Side-chain choices in a minibinder for a DUF6968 protein

The target is a DUF6968 domain-containing protein from Caulobacteraceae: MSDIVCEREFNTTIDGVVRPILVVWDRPQPDRHDWRCDYRIFWPGGEISAGCAYGVDSAQALVLSLYQVGGRLETADMPVRWLDNPENELGLPSFSHEETTGDAP

The starting design is a minibinder of 75 residues: SKEKFIRKLAKDFGLSEETLKKMLKALESPDKDKVFDDIQEILHDEYSKKGEPFFDFKKNLEFHKRLNNIVFLLN

In silico complex, binder last:
């Protein structure tokens, strides 16, 4: 059973046509000694990408799952937008927008 | 190369040689999402075997930032 806690619709343009991309995040659940937050990305054409993030508590798992989706959308083989914002403005936290402390990757 | 940065990541976070070998093997996949997911699972499994949660909050975030850069932003 899916217990979705949040969702967002993004869009892309394929052959001149705007197509929706839907992302859903499930309620974080305990997993072993941590917490797990699953998510699914529904791409144009019917492909579904699934993933998860782990955290020390439910909040951290959720936060990291937002980062992961942001990263996956930014590196997709298509331009992804949220609303009418520029391509880099998805309204999600992003690893690519944060300065790395210490050494380069 | 990605391998160089994965070795540095493992050293900086005190990961075992066995864990490092698993991470390097995961890098062989051409599917970047799978690489990221597999490395995350490798670490989660390792800490579960110790009876510990995965890293404190700040270390967890820093690890994921570095892994993301290695997997998705390098070449």
């Amino acid at each position: 059973m899916s217990d979705i806690v949040c969702e967002r619709e993004f869009n892309t343009t394929i052959d001149g046509v705007v197509r929706p991309i839907l992302v859903v995040w499930d309620r974080p659940q305990p997993d072993r000694h941590d917490w797990r937050c699953d998510y699914r990305i529904f791409w144009p054409g019917g492909e579904i990408s699934a993933g998860c993030a782990y955290g020390v508590d439910s909040a951290q798992a959720l936060v990291l799952s937002l980062y992961q989706v942001g990263g996956r959308l930014e590196t997709a083989d298509m331009p992804v937008r949220w609303l009418d914002n520029p391509e880099n403005e998805l309204g999600l936290p992003s690893f690519s927008h944060e300065e790395t402390t210490g050494d380069a990757p | 190369s990605k391998e160089k940065f994965i070795r540095k990541l493992a050293k900086d976070f005190g990961l075992s040689e066995e864990t490092l070998k698993k991470m390097l093997k995961a890098l062989e996949s051409p599917d970047k999402d799978k690489v990221f997911d597999d490395i995350q699972e490798i670490l989660h499994d390792e800490y579960s075997k110790k009876g510990e949660p995965f890293f404190d909050f700040k270390k967890n975030l820093e690890f994921h930032k570095r892994l993301n850069n290695i997997v998705f932003l390098l070449n």

Every structure and binding effect here is computed, and none is measured.

One side of the target's site consists of strands and loops, carrying R32, H33, D34, C52 and Y54. The other is helical, carrying Q60, L64, Q68, R72, T75 and F95. The binder meets them mainly with its third and fourth helices and the loop between. We compare each variant with the parent sequence, meaning the best design so far.

Take F to Y at position 72, where the binder's fourth helix rests against target T75. Does this variant bind more tightly or more loosely than the parent sequence?

Far more tightly, by prediction, and it becomes the parent sequence. The ring still meets T75 and now hydrogen bonds to target R72. Since tyrosine adds only a hydroxyl, the likely benefit is a polar contact gained with the packing preserved.

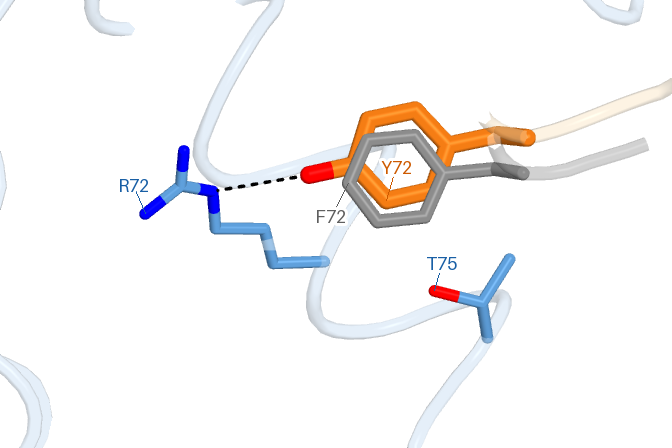
F to Y at position 72, with the old side chain in gray, the new one in orange, and target R72 and T75 in blue. Dashes in these pictures mark polar contacts in a single prediction; some don't hold up in repeat predictions, and the text doesn't count them.

In the third helix, try H to R at position 44, D to W at position 45 and S to W at position 48. All the old residues make polar contacts with target R32, and the histidine also meets target D34 and Y54. Would you keep this variant or drop it?

Drop it; predicted binding suffers badly. Binder R44 forms salt bridges with target D31 and D34 but sits near the positive R32. Binder W45 finds no lasting partner, while W48 leans on target H33. Charge repulsion and the lost salt bridge at position 45 may outweigh the gains.

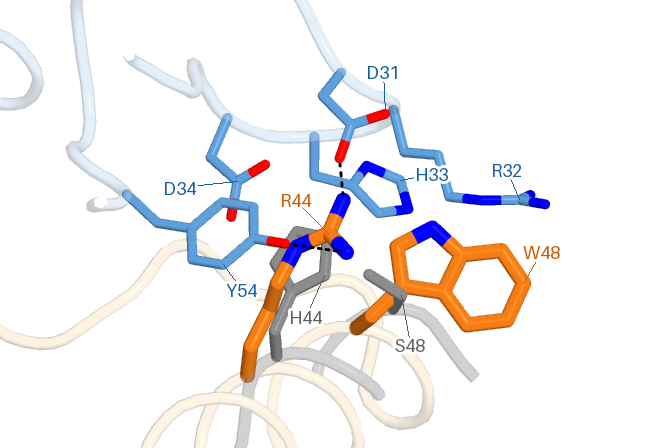
H to R at position 44 and S to W at position 48, with target D31, R32, H33, D34 and Y54.

Now pair H to V at position 44 with N to H at position 68. The old histidine hydrogen bonds to target R32 and D34, and the asparagine, in the fourth helix, touches target F95. In what direction, if any, does binding move?

Upward, in the model, and both mutations carry forward. Binder V44 lies against target R32 and Y54, and H68 reaches target G71 as well as F95. The hydrogen bonds at position 44 appear dispensable, although either mutation could supply the gain.

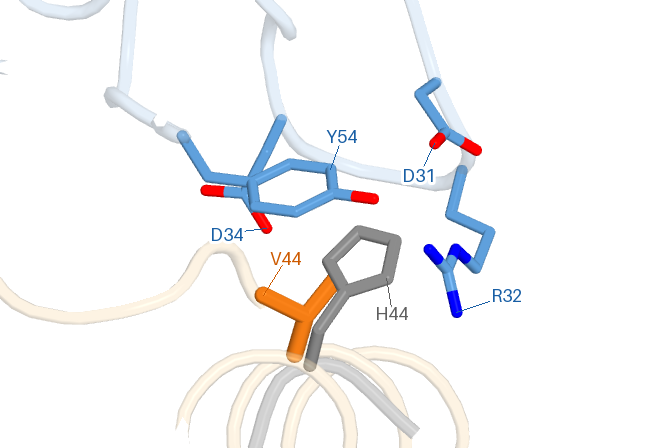
H to V at position 44, with target D31, R32, D34 and Y54.

Consider E to D at position 52, a loop residue that grazes target H33, with Y to L at position 72, whose ring engages target R72 and T75. Is the hold tighter or looser?

Much looser, the prediction says, so the parent sequence stands. Binder D52 remains peripheral, while L72 loses the hydrogen bond and scarcely reaches T75. Removing the tyrosine is the likelier cause, given what its hydroxyl does earlier.

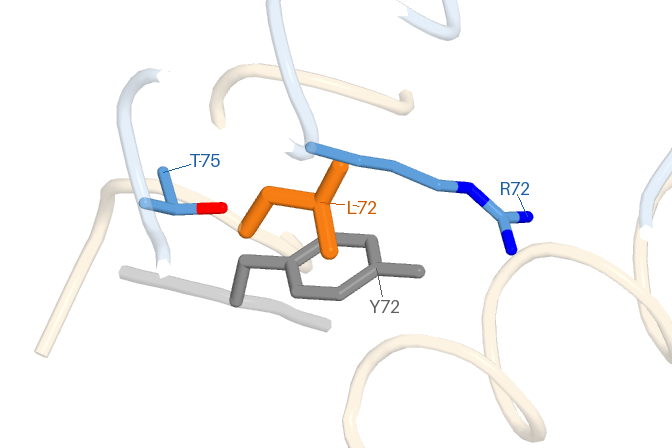
Y to L at position 72, with target R72 and T75.

Next come F to L at position 54 in the loop and, in the fourth helix, F to I at position 57 and H to N at position 64. On the target, the first bonds through its backbone to D34, the second touches Q60 and V63, and the third meets L64, Q68 and F95. Keep or drop?

Keep it; modelled binding improves, and this is the new parent sequence. Binder L54 retains the backbone bond and adds packing against target D34. Binder I57 contacts target V56 and Q60, with a backbone bond to the latter, and binder N64 holds target L64 and F95 but releases Q68. Smaller side chains may seat this stretch better, though we cannot divide the credit.

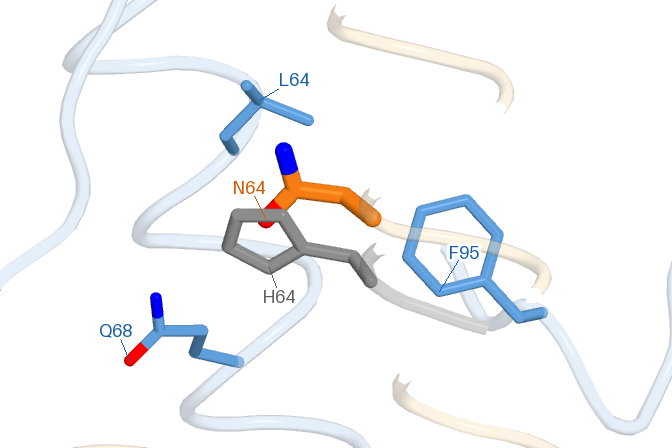
H to N at position 64, with target L64, Q68 and F95.

Suppose we make E to F at position 52, L to A at position 54 and N to S at position 60. The loop residues lie by target H33 and D34, and the asparagine, in the fourth helix, hydrogen bonds to target Q60 and the backbone of target Y54. Which way, if any, does binding go?

Sharply downward, as computed, and the variant is set aside. The binder shifts on the target, its A54 loses steady contact, and its F52 and S60 only brush the surface. The shorter side chains at positions 54 and 60 probably give up contacts that hold it in register.

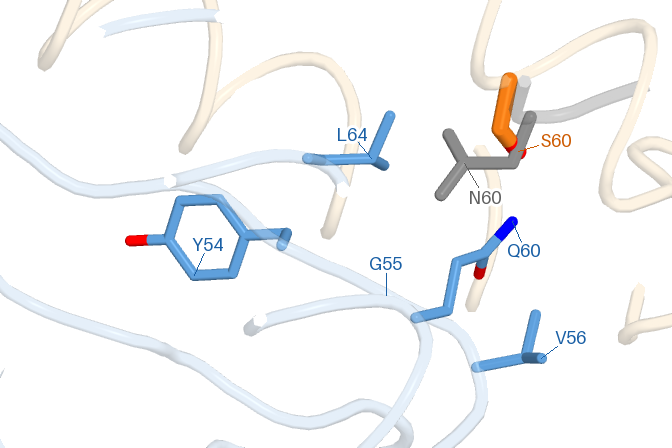
N to S at position 60, with target Y54, V56, Q60 and L64.

What about L to W at position 61, where the fourth helix touches target F95: tighter or looser?

Neither; it is predicted to bind about as well, and leucine stays. Tryptophan spreads across target V63, L64, Y67 and F95. The contacts do not explain why this wider footprint earns nothing.

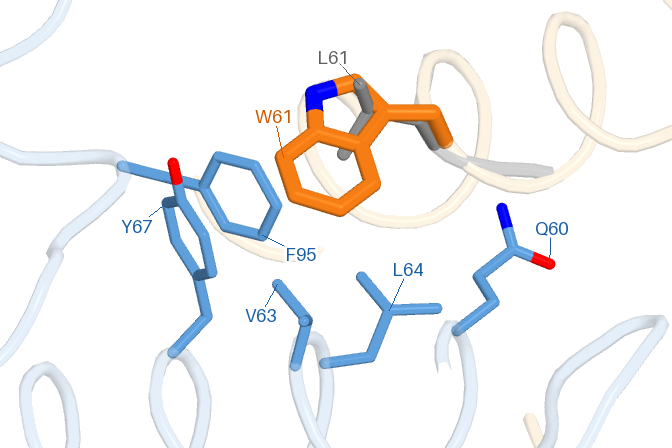
L to W at position 61, with target V63, L64, Y67 and F95.

Combine D to A at position 45, L to Y at position 54 and K to V at position 65. The old residues respectively form a salt bridge with target R32, contact target D34 and rest on target F95. Would you keep this one?

Drop it; computed binding weakens. Binder Y54 preserves the backbone bond, and V65 reaches target F95, E98 and T100. But A45 cannot form the salt bridge, and binder E41 loses its hold on target Y54. Those losses plausibly cost more than the new packing returns.

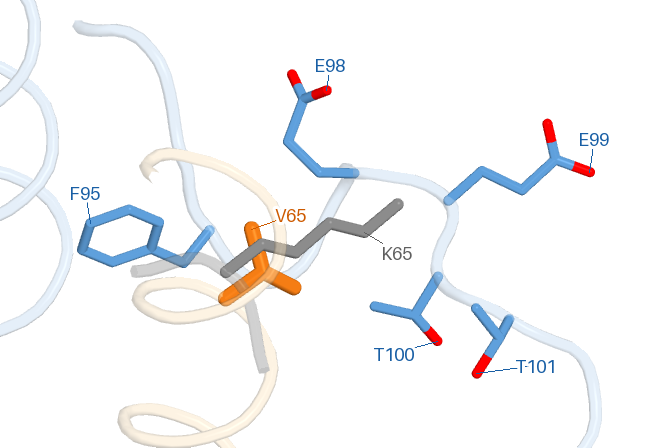
K to V at position 65, with target F95, E98 and T100.

Turn to F to L at position 5 and D to V at position 33. The phenylalanine, in the first helix, touches target P105, and the aspartate, in the third, pairs with the charge of target R72. Where does binding move, if at all?

Far downward, by prediction, so neither is retained. Binder L5 has no stable contact, and V33 touches R72 without a salt bridge. Binder D37 and Y72 also lose their bonds to that arginine, suggesting that a polar network comes apart with nothing to replace it.

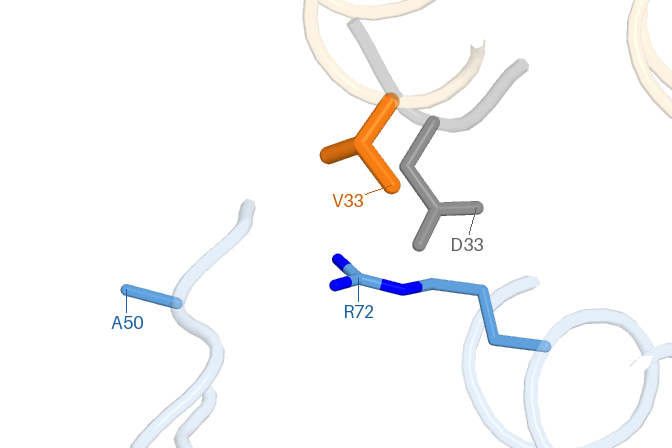
D to V at position 33, with target A50 and R72.

Now take D to V at position 45, the partner of target R32, with D to A at position 56, a loop residue that skims target V56. More tightly bound, or more loosely?

Far more loosely, in the model, and the parent sequence stays. No reliable bound arrangement emerges, so we cannot read new contacts. Losing the charge beside R32 may contribute, but so may the loop mutation.

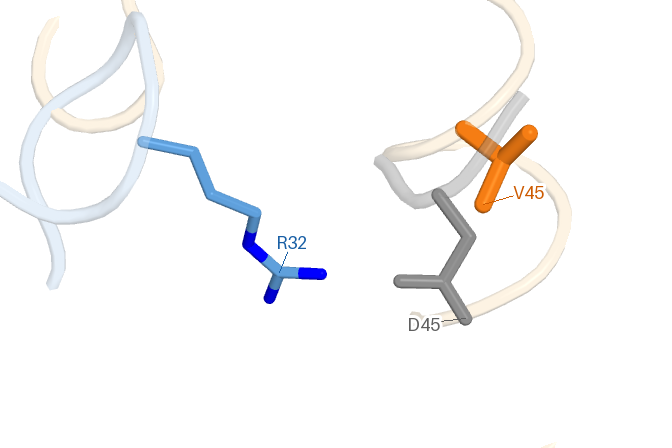
D to V at position 45, laid onto the parent sequence's pose, with target R32.

Try F to E at position 5, D to A at position 33 and N to Q at position 60. On the target, the first old residue meets P105, the second R72, and the third Y54 and Q60. Is this a variant to keep?

Drop it; binding is expected to suffer. Binder E5 has no steady partner, and the salt bridges and hydrogen bond to target R72 disappear. The new glutamine touches target Q60 but lacks the asparagine's hydrogen bonds, perhaps because its amide sits a carbon farther out.

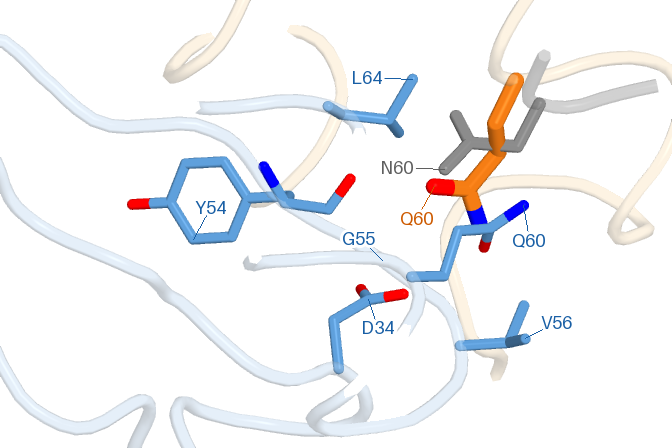
N to Q at position 60, with target D34, Y54, Q60 and L64.

Consider Q to V at position 40 with H to Y at position 68. From the third helix, the glutamine lies against target Y54 and hydrogen bonds to target Q68 and the C52 backbone. The histidine covers target G71 and F95. In what direction, if any, does binding shift?

Steeply downward, as modelled, and we leave both behind. The binder's placement is too uncertain to assign contacts. Valine cannot make glutamine's side-chain hydrogen bonds, and tyrosine may crowd the target helix, but both explanations are conjecture.

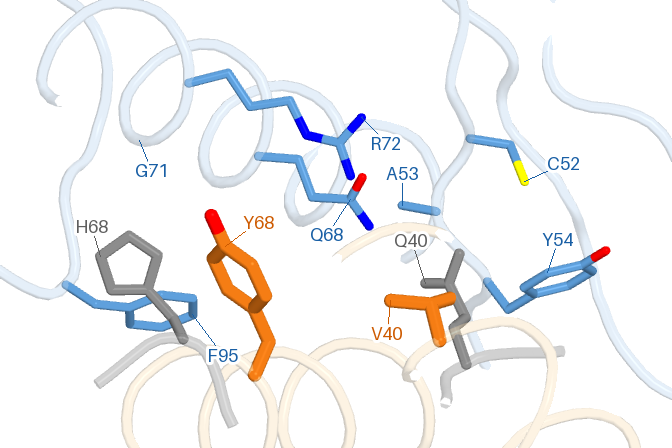
H to Y at position 68 and Q to V at position 40, laid onto the parent sequence's pose, with target C52, Y54, Q68, G71 and F95.

Here are F to L at position 5, D to W at position 33 and S to T at position 48, replacing residues that contact target P105, R72 and R32 respectively. Tighter or looser?

Neither; predicted binding is about level, and the parent sequence is unchanged. Binder L5 loses contact, while T48 touches target R32 and H33. Binder W33 lies over target G71 and R72 and hydrogen bonds to T75. These gains may offset the loss of the aspartate's salt bridge and of binder Y72's hydrogen bond.

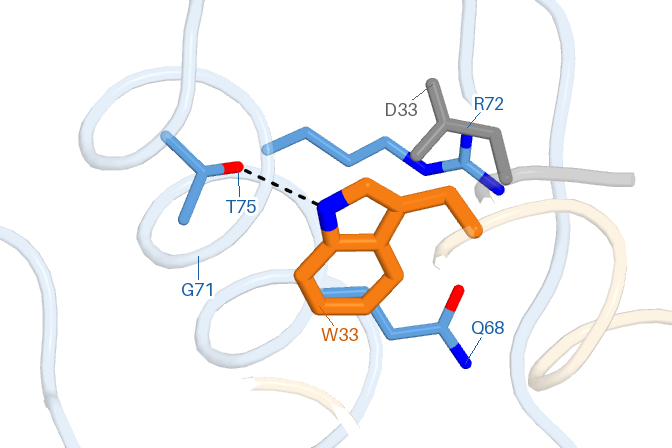
D to W at position 33, with target Q68, G71, R72 and T75.

Take D to V at position 37, in the third helix, and N to W at position 69, in the fourth. The aspartate forms a salt bridge with target R72, and the asparagine touches target P105. Do you keep the pair or drop it?

Drop it; modelled binding declines. Binder V37 settles against target G51 and C52, W69 finds no lasting contact, and E41 loses its bonds to target R32 and Y54. Trading polar contacts for a little packing seems unfavorable here.

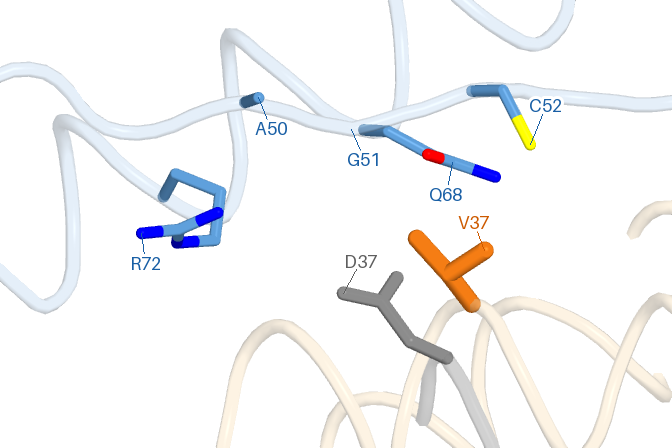
D to V at position 37, with target G51, C52 and R72.

Suppose instead we make D to W at position 37, again replacing a partner of target R72, and E to Y at position 41, whose acid bonds to target R32 and Y54. Which way does binding go, if either?

A long way downward, by prediction, so neither carries forward. Binder W37 rests on target G51 and C52, Y41 hardly reaches the glutamate's partners, and Y72 loses its hydrogen bond. The rings probably cannot replace the charge pairing with the target's arginines.

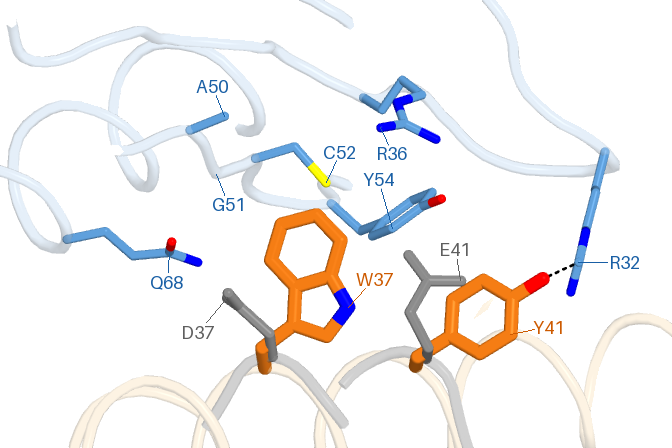
D to W at position 37 and E to Y at position 41, with target R32, G51, C52 and Y54.

Consider I to Q at position 57, where isoleucine nestles against target V56 and Q60. Would you keep it?

Either way; computed binding hardly shifts, and isoleucine stays. Glutamine loses the packing but retains the backbone bond to target Q60, which suggests that this packing contributes little.

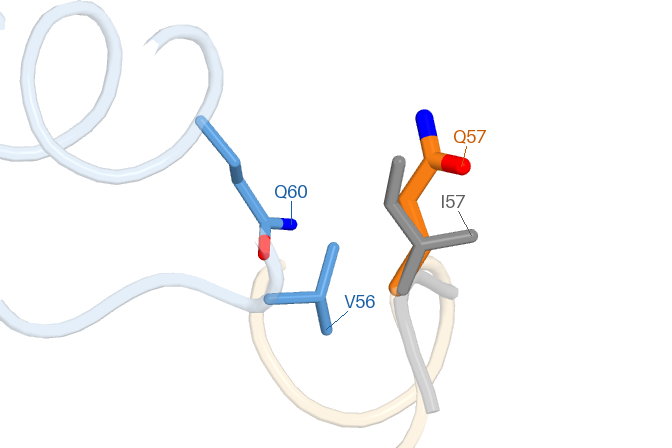
I to Q at position 57, with target V56 and Q60.

The best design overall carries V44, L54, I57, N64, H68 and Y72. It is predicted to bind far better than the start, with a confidently modelled interface.

Its sequence is: SKEKFIRKLAKDFGLSEETLKKMLKALESPDKDKVFDDIQEILVDEYSKKGEPLFDIKKNLEFNKRLHNIVYLLN

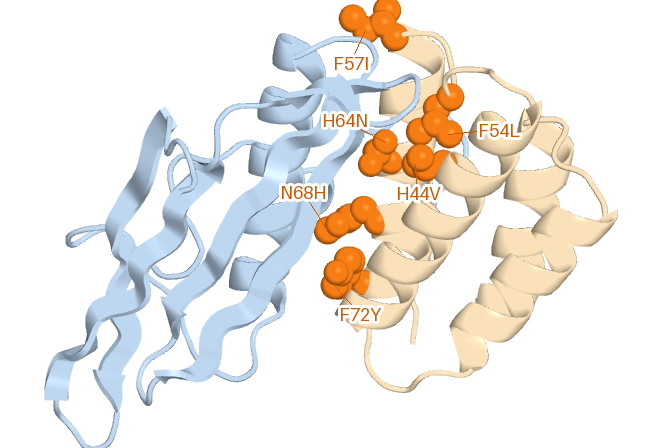
The whole final complex, with the target in pale blue, the binder in pale orange, and side chains that differ from the start as orange spheres.

So what does this target want from a binder? The predictions favor an acidic third helix, with D33 and D37 facing target R72, and E41 and D45 facing target R32. They also favor the binder's amides Q40 and N60, which hydrogen bond to the target's backbone. These preferences are inferred from combined mutations. The clearest individual preference is for tyrosine at binder position 72, with its ring on target T75 and its hydroxyl toward target R72.

Around these, the predictions favor modestly sized binder side chains in combination: V44 with H68, and L54 with I57 and N64. Position 57 also tolerates glutamine and position 61 tryptophan, as does position 33 in one combination, all without predicted gain. They disfavor variants that strip the acid from position 37, 41 or 45, put a small nonpolar residue at position 33, replace the amide at position 40 or 60, or remove the ring at position 72. Extra bulk is no dependable substitute for those contacts.